The target is a bacterial polymerase nucleotidyl transferase domain-containing protein, or possibly one domain of it.

Target sequence: MVPRGKIRRMAERIVERFAPQKVILLGSHARGDATADSDVDFLVVMPFSGSRLNLCIEIRKVLFGFGVPKDVMVLTPEEYEAYKDQPGTIAYPAAREGQVLYAA

Starting minibinder sequence: DEEERERLELAEIIALEEAVKLFEEAGLSTSEYFLPEIRHISEGDTYRFDFRFFSLSGDKVEVYVVLKRLSDNEFEVIEIYLVR

Predicted structure:
Amino acid sequence: MVPRGKIRRMAERIVERFAPQKVILLGSHARGDATADSDVDFLVVMPFSGSRLNLCIEIRKVLFGFGVPKDVMVLTPEEYEAYKDQPGTIAYPAAREGQVLYAA
Amino acid sequence: DEEERERLELAEIIALEEAVKLFEEAGLSTSEYFLPEIRHISEGDTYRFDFRFFSLSGDKVEVYVVLKRLSDNEFEVIEIYLVR
Repeated sequence: MVPRGKIRRMAERIVERFAPQKVILLGSHARGDATADSDVDFLVVMPFSGSRLNLCIEIRKVLFGFGVPKDVMVLTPEEYEAYKDQPGTIAYPAAREGQVLYAA
Repeated sequence: DEEERERLELAEIIALEEAVKLFEEAGLSTSEYFLPEIRHISEGDTYRFDFRFFSLSGDKVEVYVVLKRLSDNEFEVIEIYLVR
């Protein structure tokens, strides 16, 4: 499992470069059942237009060098609010079992 | 060990950039999909990635990328294809 201090430093890097509304930890690290091979899963809530996938790449690039497996997903604030109560969306588990690492 | 982890991170970024280019060439929306899952297997100088893209409506697209390491920081795409 990835140490919590490193997870916090990764979130701080995202905040410094992207000024998001929220950074939420989810998945096994948020639930507390992470193993040695578990990814660190981040949901970044921020306004954006255009390509979600290219923004995800840019965020992953600023996390280069931490040496941990990671997944990064991005939603606009409007998307997060619209879907957080809808099962089957990524926002649903984020709102229920996610740990908010940063909120503006 | 640190070097191998960093090499894997670099390979993943290179592979993902190629996967998203193929995604766009196939006419798929890069604004409607997100990437919740990446799987990889590394064997010797070969790095295999399975990028699993999901739309907000639940549609799934996979892109497979195989990279061959040429040197410490150089990779060649030897296989790439998309499955809808």

However plausible they seem, all structures and binding effects here are computed, not measured.

## Candidate 1

The first candidate combines E9F, F23I, L35W and F53E. In the binder's first helix, E9 forms a salt bridge with target K70 and hydrogen-bonds to the backbone of the target's G65–V68 loop. Binder F23 (same helix) and F53 (second strand) rest on target L53, which L35 (first strand) only grazes.

In short, binding is likely worse. W35 reaches target M73, T89 and I90, but F9 cannot make the glutamate's polar bonds, and I23 and E53 hardly meet target L53. These losses probably outweigh the gain.

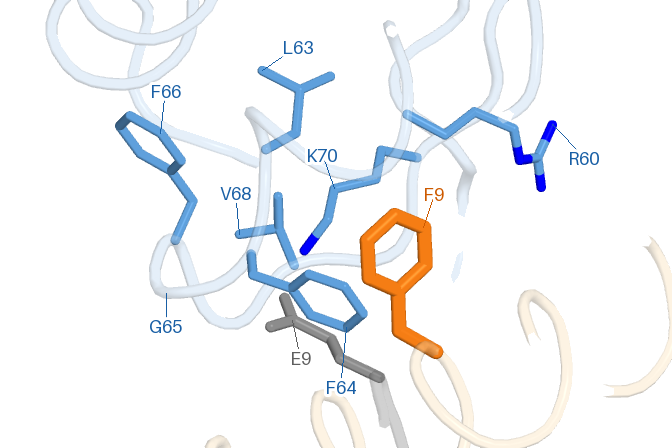
E9F near target R60, F64 and K70, with the old side chain gray, the new one orange and target residues blue. Throughout, dashed lines are the polar contacts of just the one model drawn; the description keeps to bonds found in a majority of the models.

## Candidate 2

The starting design next receives E2Y, F23L and Y33W. Binder E2, at the start of the first helix, has no lasting contact. F23 lies against target L53, and Y33 in the first strand brushes target R52 and L53.

Carrying these mutations, the binder is predicted to bind worse than the running best. W33 settles on target L53, but L23 largely withdraws from it, and Y2 only skims target G67. Leucine, like isoleucine, may lack the reach needed at position 23.

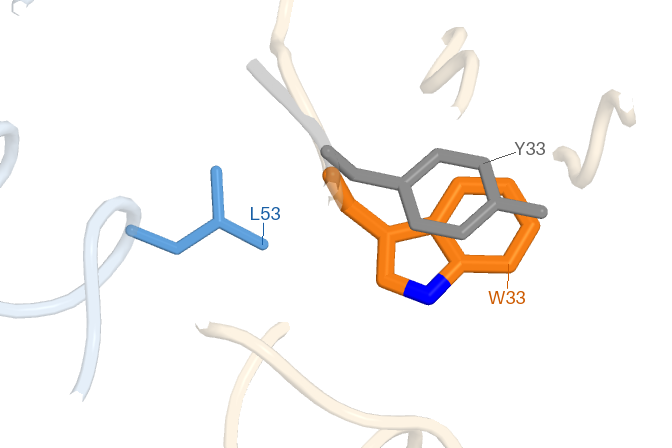
Y33W beside target L53.

## Candidate 3

The mutations are E12Y, L16Y, Y33Q and F53W. On the first helix, binder E12 pairs with target R60 and L16 contacts target I57. Binder Y33 meets target L53 lightly, and F53 more fully.

Given these changes, the model expects greatly diminished binding. Y16, Q33 and W53 all contact target L53, but Y12 gives up the salt bridge. The binder shifts, E9 loses its backbone hydrogen bonds, and binder E17 approaches the like-charged target E58. The added bulk may push the helix out of place.

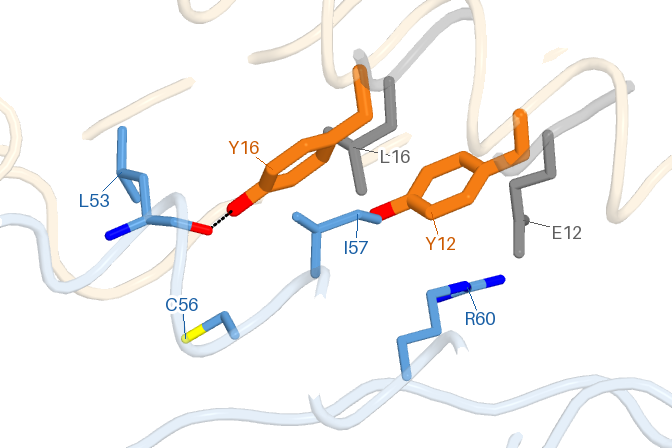
L16Y and E12Y with target L53, C56, I57 and R60.

## Candidate 4

This candidate carries E9D, F23A and Y33F. Binder E9 engages both K70 and the loop backbone of the target, while F23 covers target L53 and Y33 just reaches it.

Predicted affinity for this variant falls sharply. D9 keeps the salt bridge but not the backbone hydrogen bonds, presumably because aspartate is one carbon shorter. A23 leaves target L53. F33 contacts that leucine and hydrogen-bonds through its backbone to target R52, evidently without making up the difference.

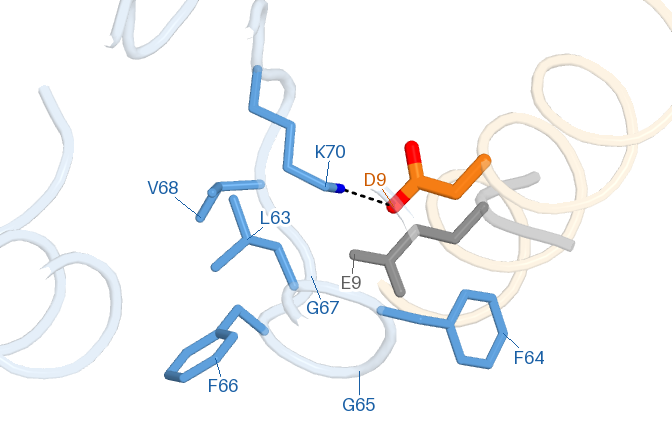
E9D with target K70 and the L63–V68 stretch.

## Candidate 5

E24Y, L35M and L56I alter marginal contacts. Binder E24, on the first helix, grazes target N54, and L35 lies near target L53, V72 and M73. Binder L56, in a loop, skims target R52, L75, E79 and Y83.

The computed effect on binding is strongly unfavorable. Y24 hydrogen-bonds to target N54, M35 meets target C56, and I56 meets target R52. However, binder E9 loses its bonds to target G67 and V68, and I13 leaves target F64. The new contacts may come at the expense of the helix's fit.

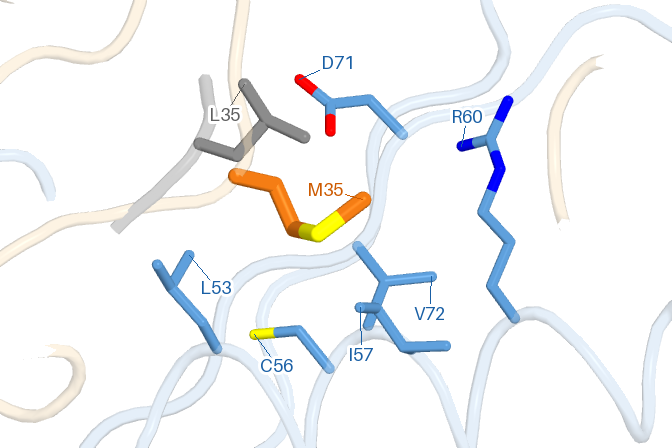
L35M among target L53, C56, I57, R60, D71 and V72.

## Candidate 6

E9V, V20M and E24D all lie in the first helix. Binder E9 bonds to the target's loop and K70, V20 sits on target L53 and I57, and E24 is at the edge of target N54.

The mutations produce much weaker predicted binding. M20 keeps the valine's partners, and D24 has no persistent contact. V9 retains only target F64, and the loss of the carboxylate's polar bonds is the likeliest cause.

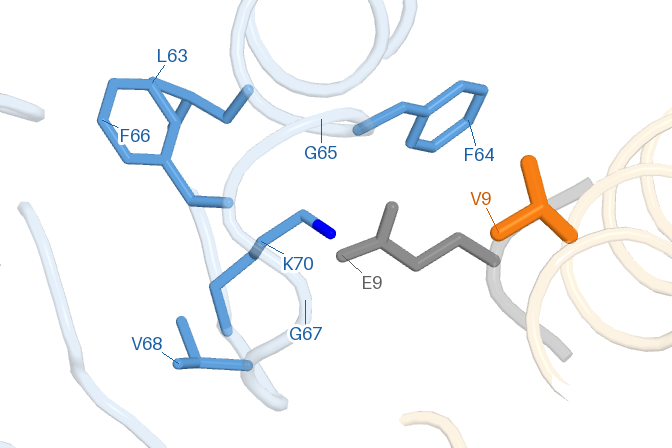
E9V with target F64, its neighboring loop residues and K70.

## Candidate 7

Here the mutations are E12D, L16D and L56Y. Binder E12 pairs with target R60, L16 rests on target I57, and L56 lies loosely by target L75 and Y83.

Put briefly, binding is likely far worse. Both aspartates form salt bridges with target R60, and Y56 lies against target L75, Y83 and T89, so the contacts alone do not explain the decline. Possibly a charge against the hydrophobic I57 is costly, and aspartate also tends to destabilize helices.

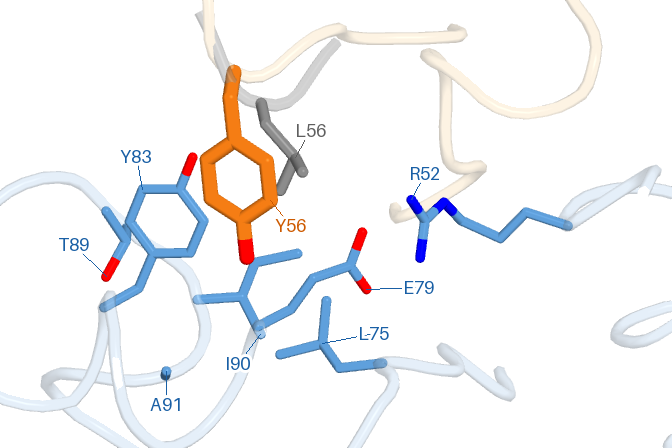
L56Y near target R52, L75, E79, Y83 and T89.

## Candidate 8

F23A is now joined by T30Q and F34V. Binder F23 contacts target L53. T30, in a loop, hydrogen-bonds to target S51 and pairs backbone to backbone with target R52 and L53. F34, in the first strand, covers target M73 and I90.

With these mutations, the binder is expected to bind far worse than the running best. Q30 keeps the S51 bond but loses the backbone pairing, V34 no longer reaches target I90, and A23 again loses target L53. Each loss could contribute.

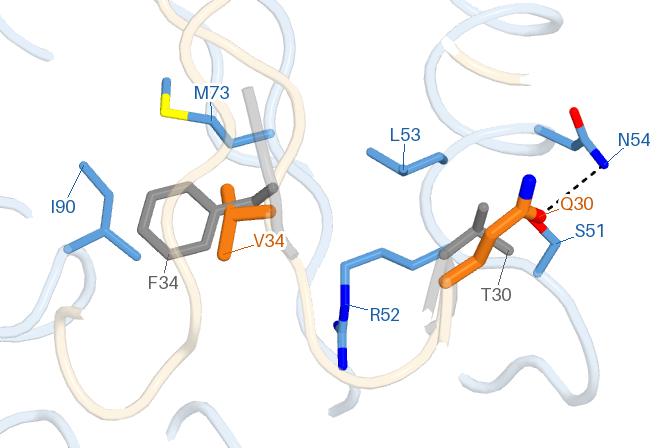
T30Q and F34V with target S51–N54, M73 and I90.

## Candidate 9

E6Q, E17F and E24L replace glutamates along the first helix. Binder E6 brushes target F64 and G65, and E24 brushes target N54. E17 lies on target I57 and forms a salt bridge with target K61.

For this combination, the model expects greatly diminished binding. It finds no reliable placement for the binder, so new contacts cannot be described. Removing acidic residues opposite a basic surface, especially the partner of K61, may be responsible.

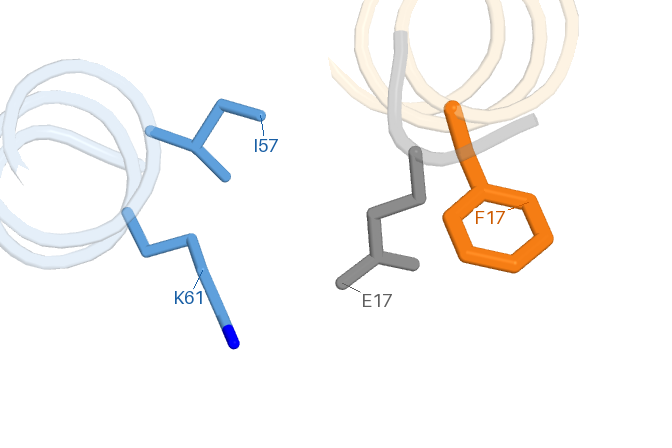
E17F with target I57 and K61.

## Candidate 10

This candidate introduces E6L, P36I and L56M at lightly engaged positions. Binder E6 is near target F64 and G65, P36 in the first strand is near target D71 and M73, and L56 is near target R52, E79 and Y83.

Predicted affinity goes up, and this design becomes the running best, with all three mutations carried forward. L6 rests on target G65, while I36 and M56 remain peripheral. Binder L10, E17 and F34 gain packing against target F64, K61 and R52, respectively. Leucine may extend the helix's hydrophobic face, and isoleucine suits a strand better than proline, but their contributions cannot be separated.

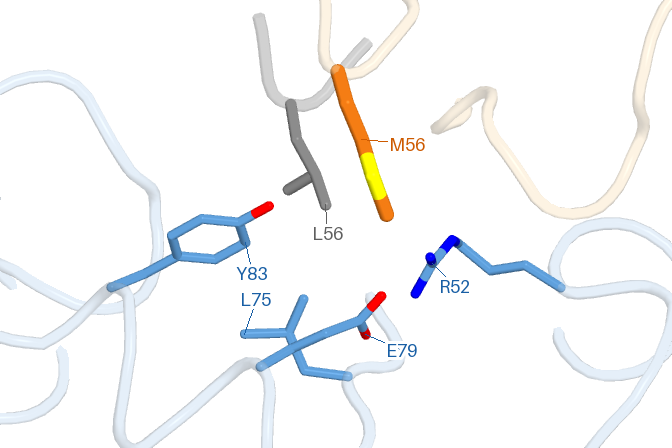
L56M with target R52, L75, E79 and Y83.

## Candidate 11

The new running best receives E18Q, F34L, F54K and S71G. Binder F34 now contacts target R52, M73 and L75. E18 (first helix), F54 (second strand) and S71 (third strand) make no sustained contact with the target.

The modelled effect on binding is favorable, and all four mutations pass into the running best. L34 keeps target R52 and M73, K54 grazes target G88, and Q18 and G71 stay clear. Binder M56 gains target E79, although E17 and T30 lose some packing. These small changes do not clearly account for the improvement.

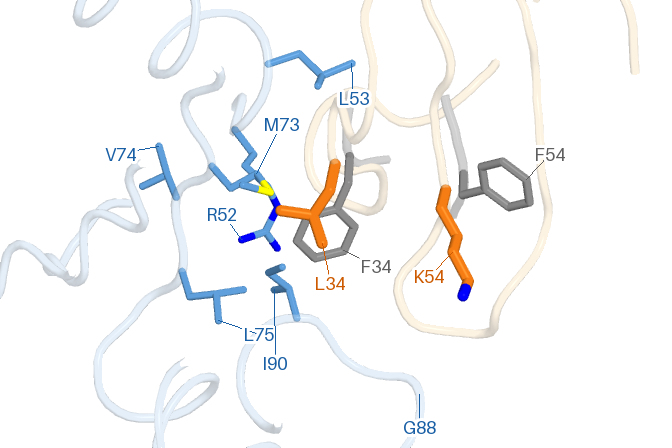
F34L and F54K near target R52, M73, L75 and G88.

## Candidate 12

L6Y, V20F and L35I are tried next. Binder L6 rests on target G65 and V20 on target L53 and I57, while L35 loosely borders target L53, C56, V72 and M73.

What results is much weaker predicted binding. Y6 and F20 keep the same partners and I35 stays marginal, so the contacts offer little explanation. An aromatic ring may be too large for the space valine fills.

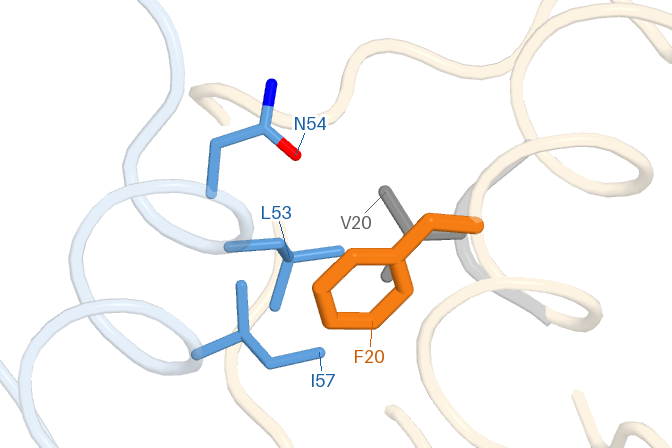
V20F against target L53, N54 and I57.

## Candidate 13

E9W, E12H, E17D and E24Q change the helix's acidic face. Binder E9, E12 and E17 pair with target K70, R60 and K61, respectively, and E24 grazes target N54.

The short answer is that binding is likely far worse. The salt bridges disappear, even with the acidic D17. W9 lies on target K61 and F64 without the backbone hydrogen bonds, and binder L6, L10 and I13 lose packing around target F64 and G65. The glutamates probably help seat their hydrophobic neighbors.

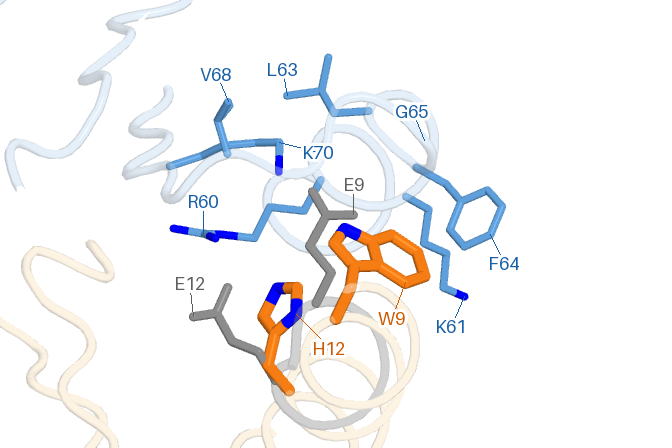
E9W and E12H near target R60, K61, F64 and K70.

## Candidate 14

The mutations are E12N, E17A and L35K. Binder E12 and E17 form salt bridges with target R60 and K61, and L35 sits at the edge of a largely hydrophobic target patch.

Carrying them, the binder is predicted to bind far worse than the running best. N12 only hydrogen-bonds to target R60, and A17 loses target K61 and most of its contact with I57. K35 pairs with target D71, which apparently cannot replace the helix's lost charge pairs.

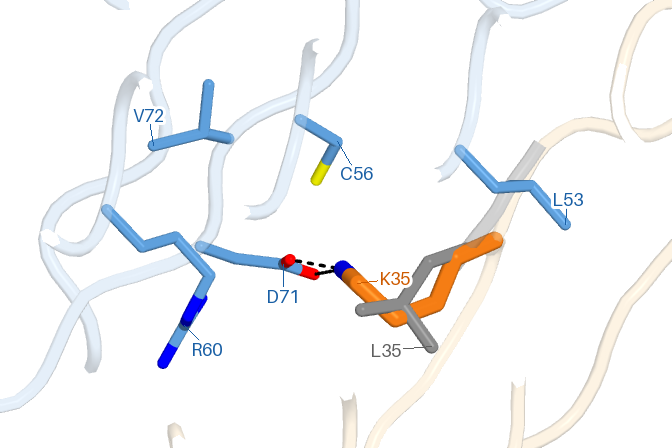
L35K with target L53, C56, R60, D71 and V72.

## Candidate 15

This candidate combines R5W, L6S and Y33I. Early in the first helix, binder R5 skims target G67 and L6 contacts target G65. Y33 lightly touches target R52 and L53.

Given these mutations, the model expects diminished binding. W5 spreads over target G67, V68 and P69, and I33 engages target R52 and L53. Yet S6 loses target G65, and binder I13 leaves target F64, suggesting that packing here matters more than the added contacts.

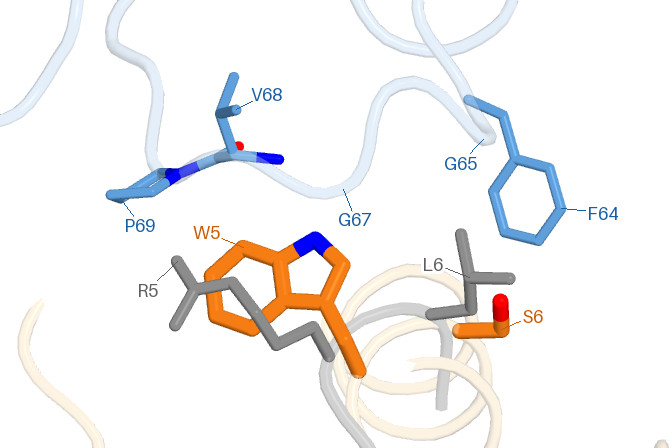
R5W and L6S by target F64, G65 and G67–P69.

## Candidate 16

L6S returns with E12P and I13L, all in the first helix. Binder L6 contacts target G65, E12 pairs with target R60, and I13 lies against target K61 and F64.

Predicted affinity goes down. S6 has no stable contact, P12 cannot form the salt bridge, and L13 keeps only target K61. Beyond these losses, proline may distort the helix because it lacks a backbone amide hydrogen.

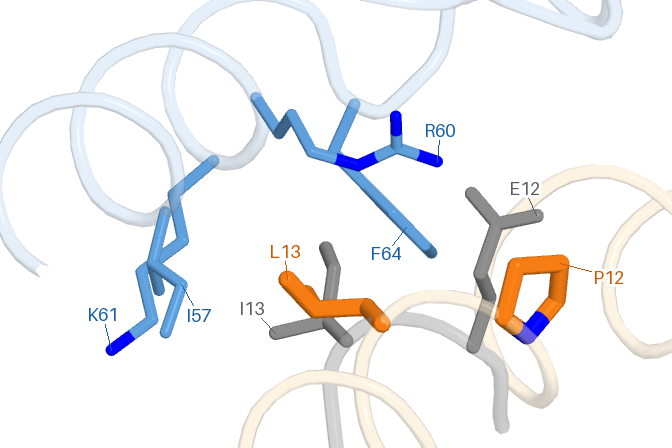
I13L and E12P with target I57, R60, K61 and F64.

## Candidate 17

The mutations are E9K, E17K, V20S and E24Y. Binder E9 and E17 pair with target K70 and K61, V20 covers target L53 and I57, and E24 borders target N54.

The computed effect on binding is strongly unfavorable, and the model cannot place the binder with confidence. Lysines facing the target's lysines would be expected to repel, and serine offers little to a hydrophobic patch.

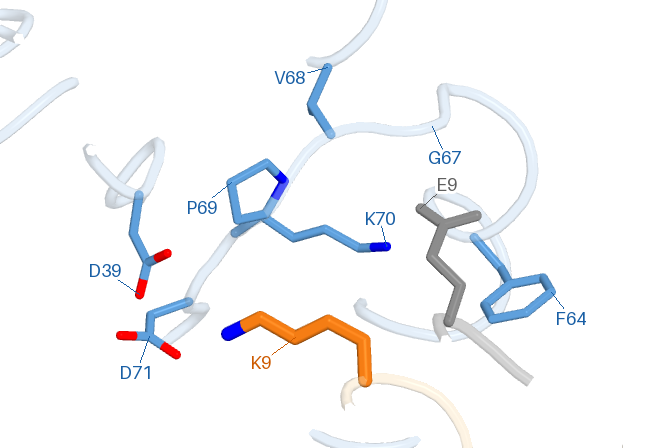
E9K near target D39, F64 and G67–D71.

## Candidate 18

R5Q, V20I, S31E and L34T are tested together. Binder R5 grazes target G67, and V20 contacts target L53 and I57. The backbone of loop residue S31 hydrogen-bonds to target R52, and L34 rests on target R52 and M73.

These mutations yield weaker predicted binding. Q5 meets target G67, I20 keeps its partners, and E31 retains the backbone bond while adding target G50. T34 trades target R52 for I90, and binder M56 loses target E79. Those losses may matter, but no clear cause emerges.

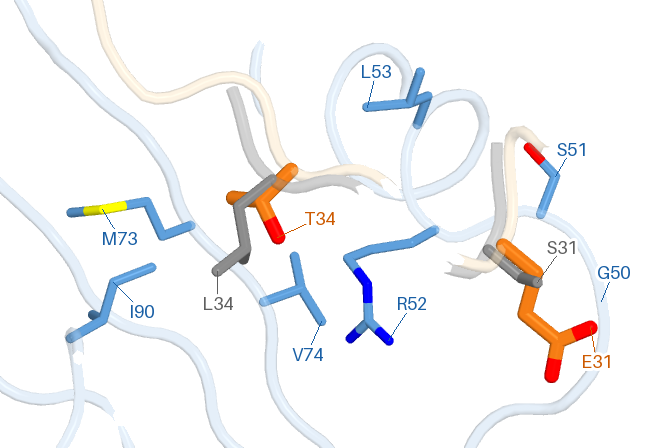
L34T and S31E near target G50, R52, M73 and I90.

## Candidate 19

This candidate carries E9D, T30E and F53A. Binder E9 bonds to the target's loop backbone and K70, T30 pairs with the backbone of target R52 and L53, and F53 lies on target L53.

In brief, binding is likely far worse. D9 again keeps the salt bridge without the backbone bonds. E30, like Q30 earlier, loses the backbone pairing, and A53 loses target L53. Separate parts of the interface thus seem to weaken at once.

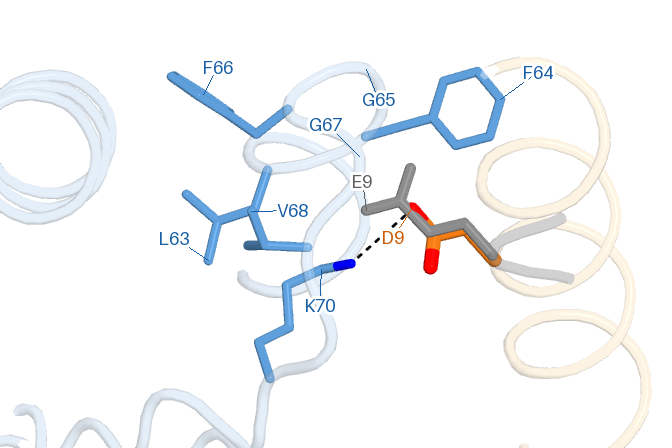
E9D beside target L63–V68 and K70.

## What the predictions favor

The best design overall is candidate 11, which carries E6L, E18Q, F34L, P36I, F54K, L56M and S71G. It has a confidently modelled interface and better predicted binding than the starting design.

Final sequence: DEEERLRLELAEIIALEQAVKLFEEAGLSTSEYLLIEIRHISEGDTYRFDFRFKSMSGDKVEVYVVLKRLGDNEFEVIEIYLVR

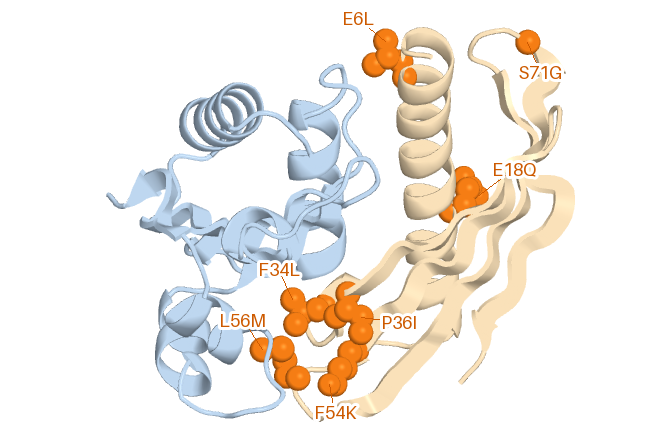
The final complex, with the target pale blue, the binder pale orange and side chains that differ from the start shown as orange spheres.

Because the mutations come in groups, preferences at single positions remain inferences. The predictions favor a helix with glutamates at binder positions 9, 12 and 17, facing target K70, R60 and K61. At position 9, only glutamate, of the residues tried, also bonds to the target's loop backbone. Hydrophobic residues complete this face: L6, L10 and I13 around target F64 and G65, L16 on target I57, and a compact V20 across target L53 and I57.

Target L53 appears best served by phenylalanines at binder positions 23 and 53, with T30 and S31 supplying backbone hydrogen bonds to the target's R52–L53 segment. Binder L34 adds packing on target R52 and M73, and M56 on target E79 and Y83.

The predictions disfavor shortening, neutralizing or reversing the key glutamates, shrinking the phenylalanines over target L53, lengthening T30, and putting a charge at position 16 or extra bulk at 16 or 20. Changes at the margins are favored only in designs that leave the central salt bridges and hydrophobic packing in place.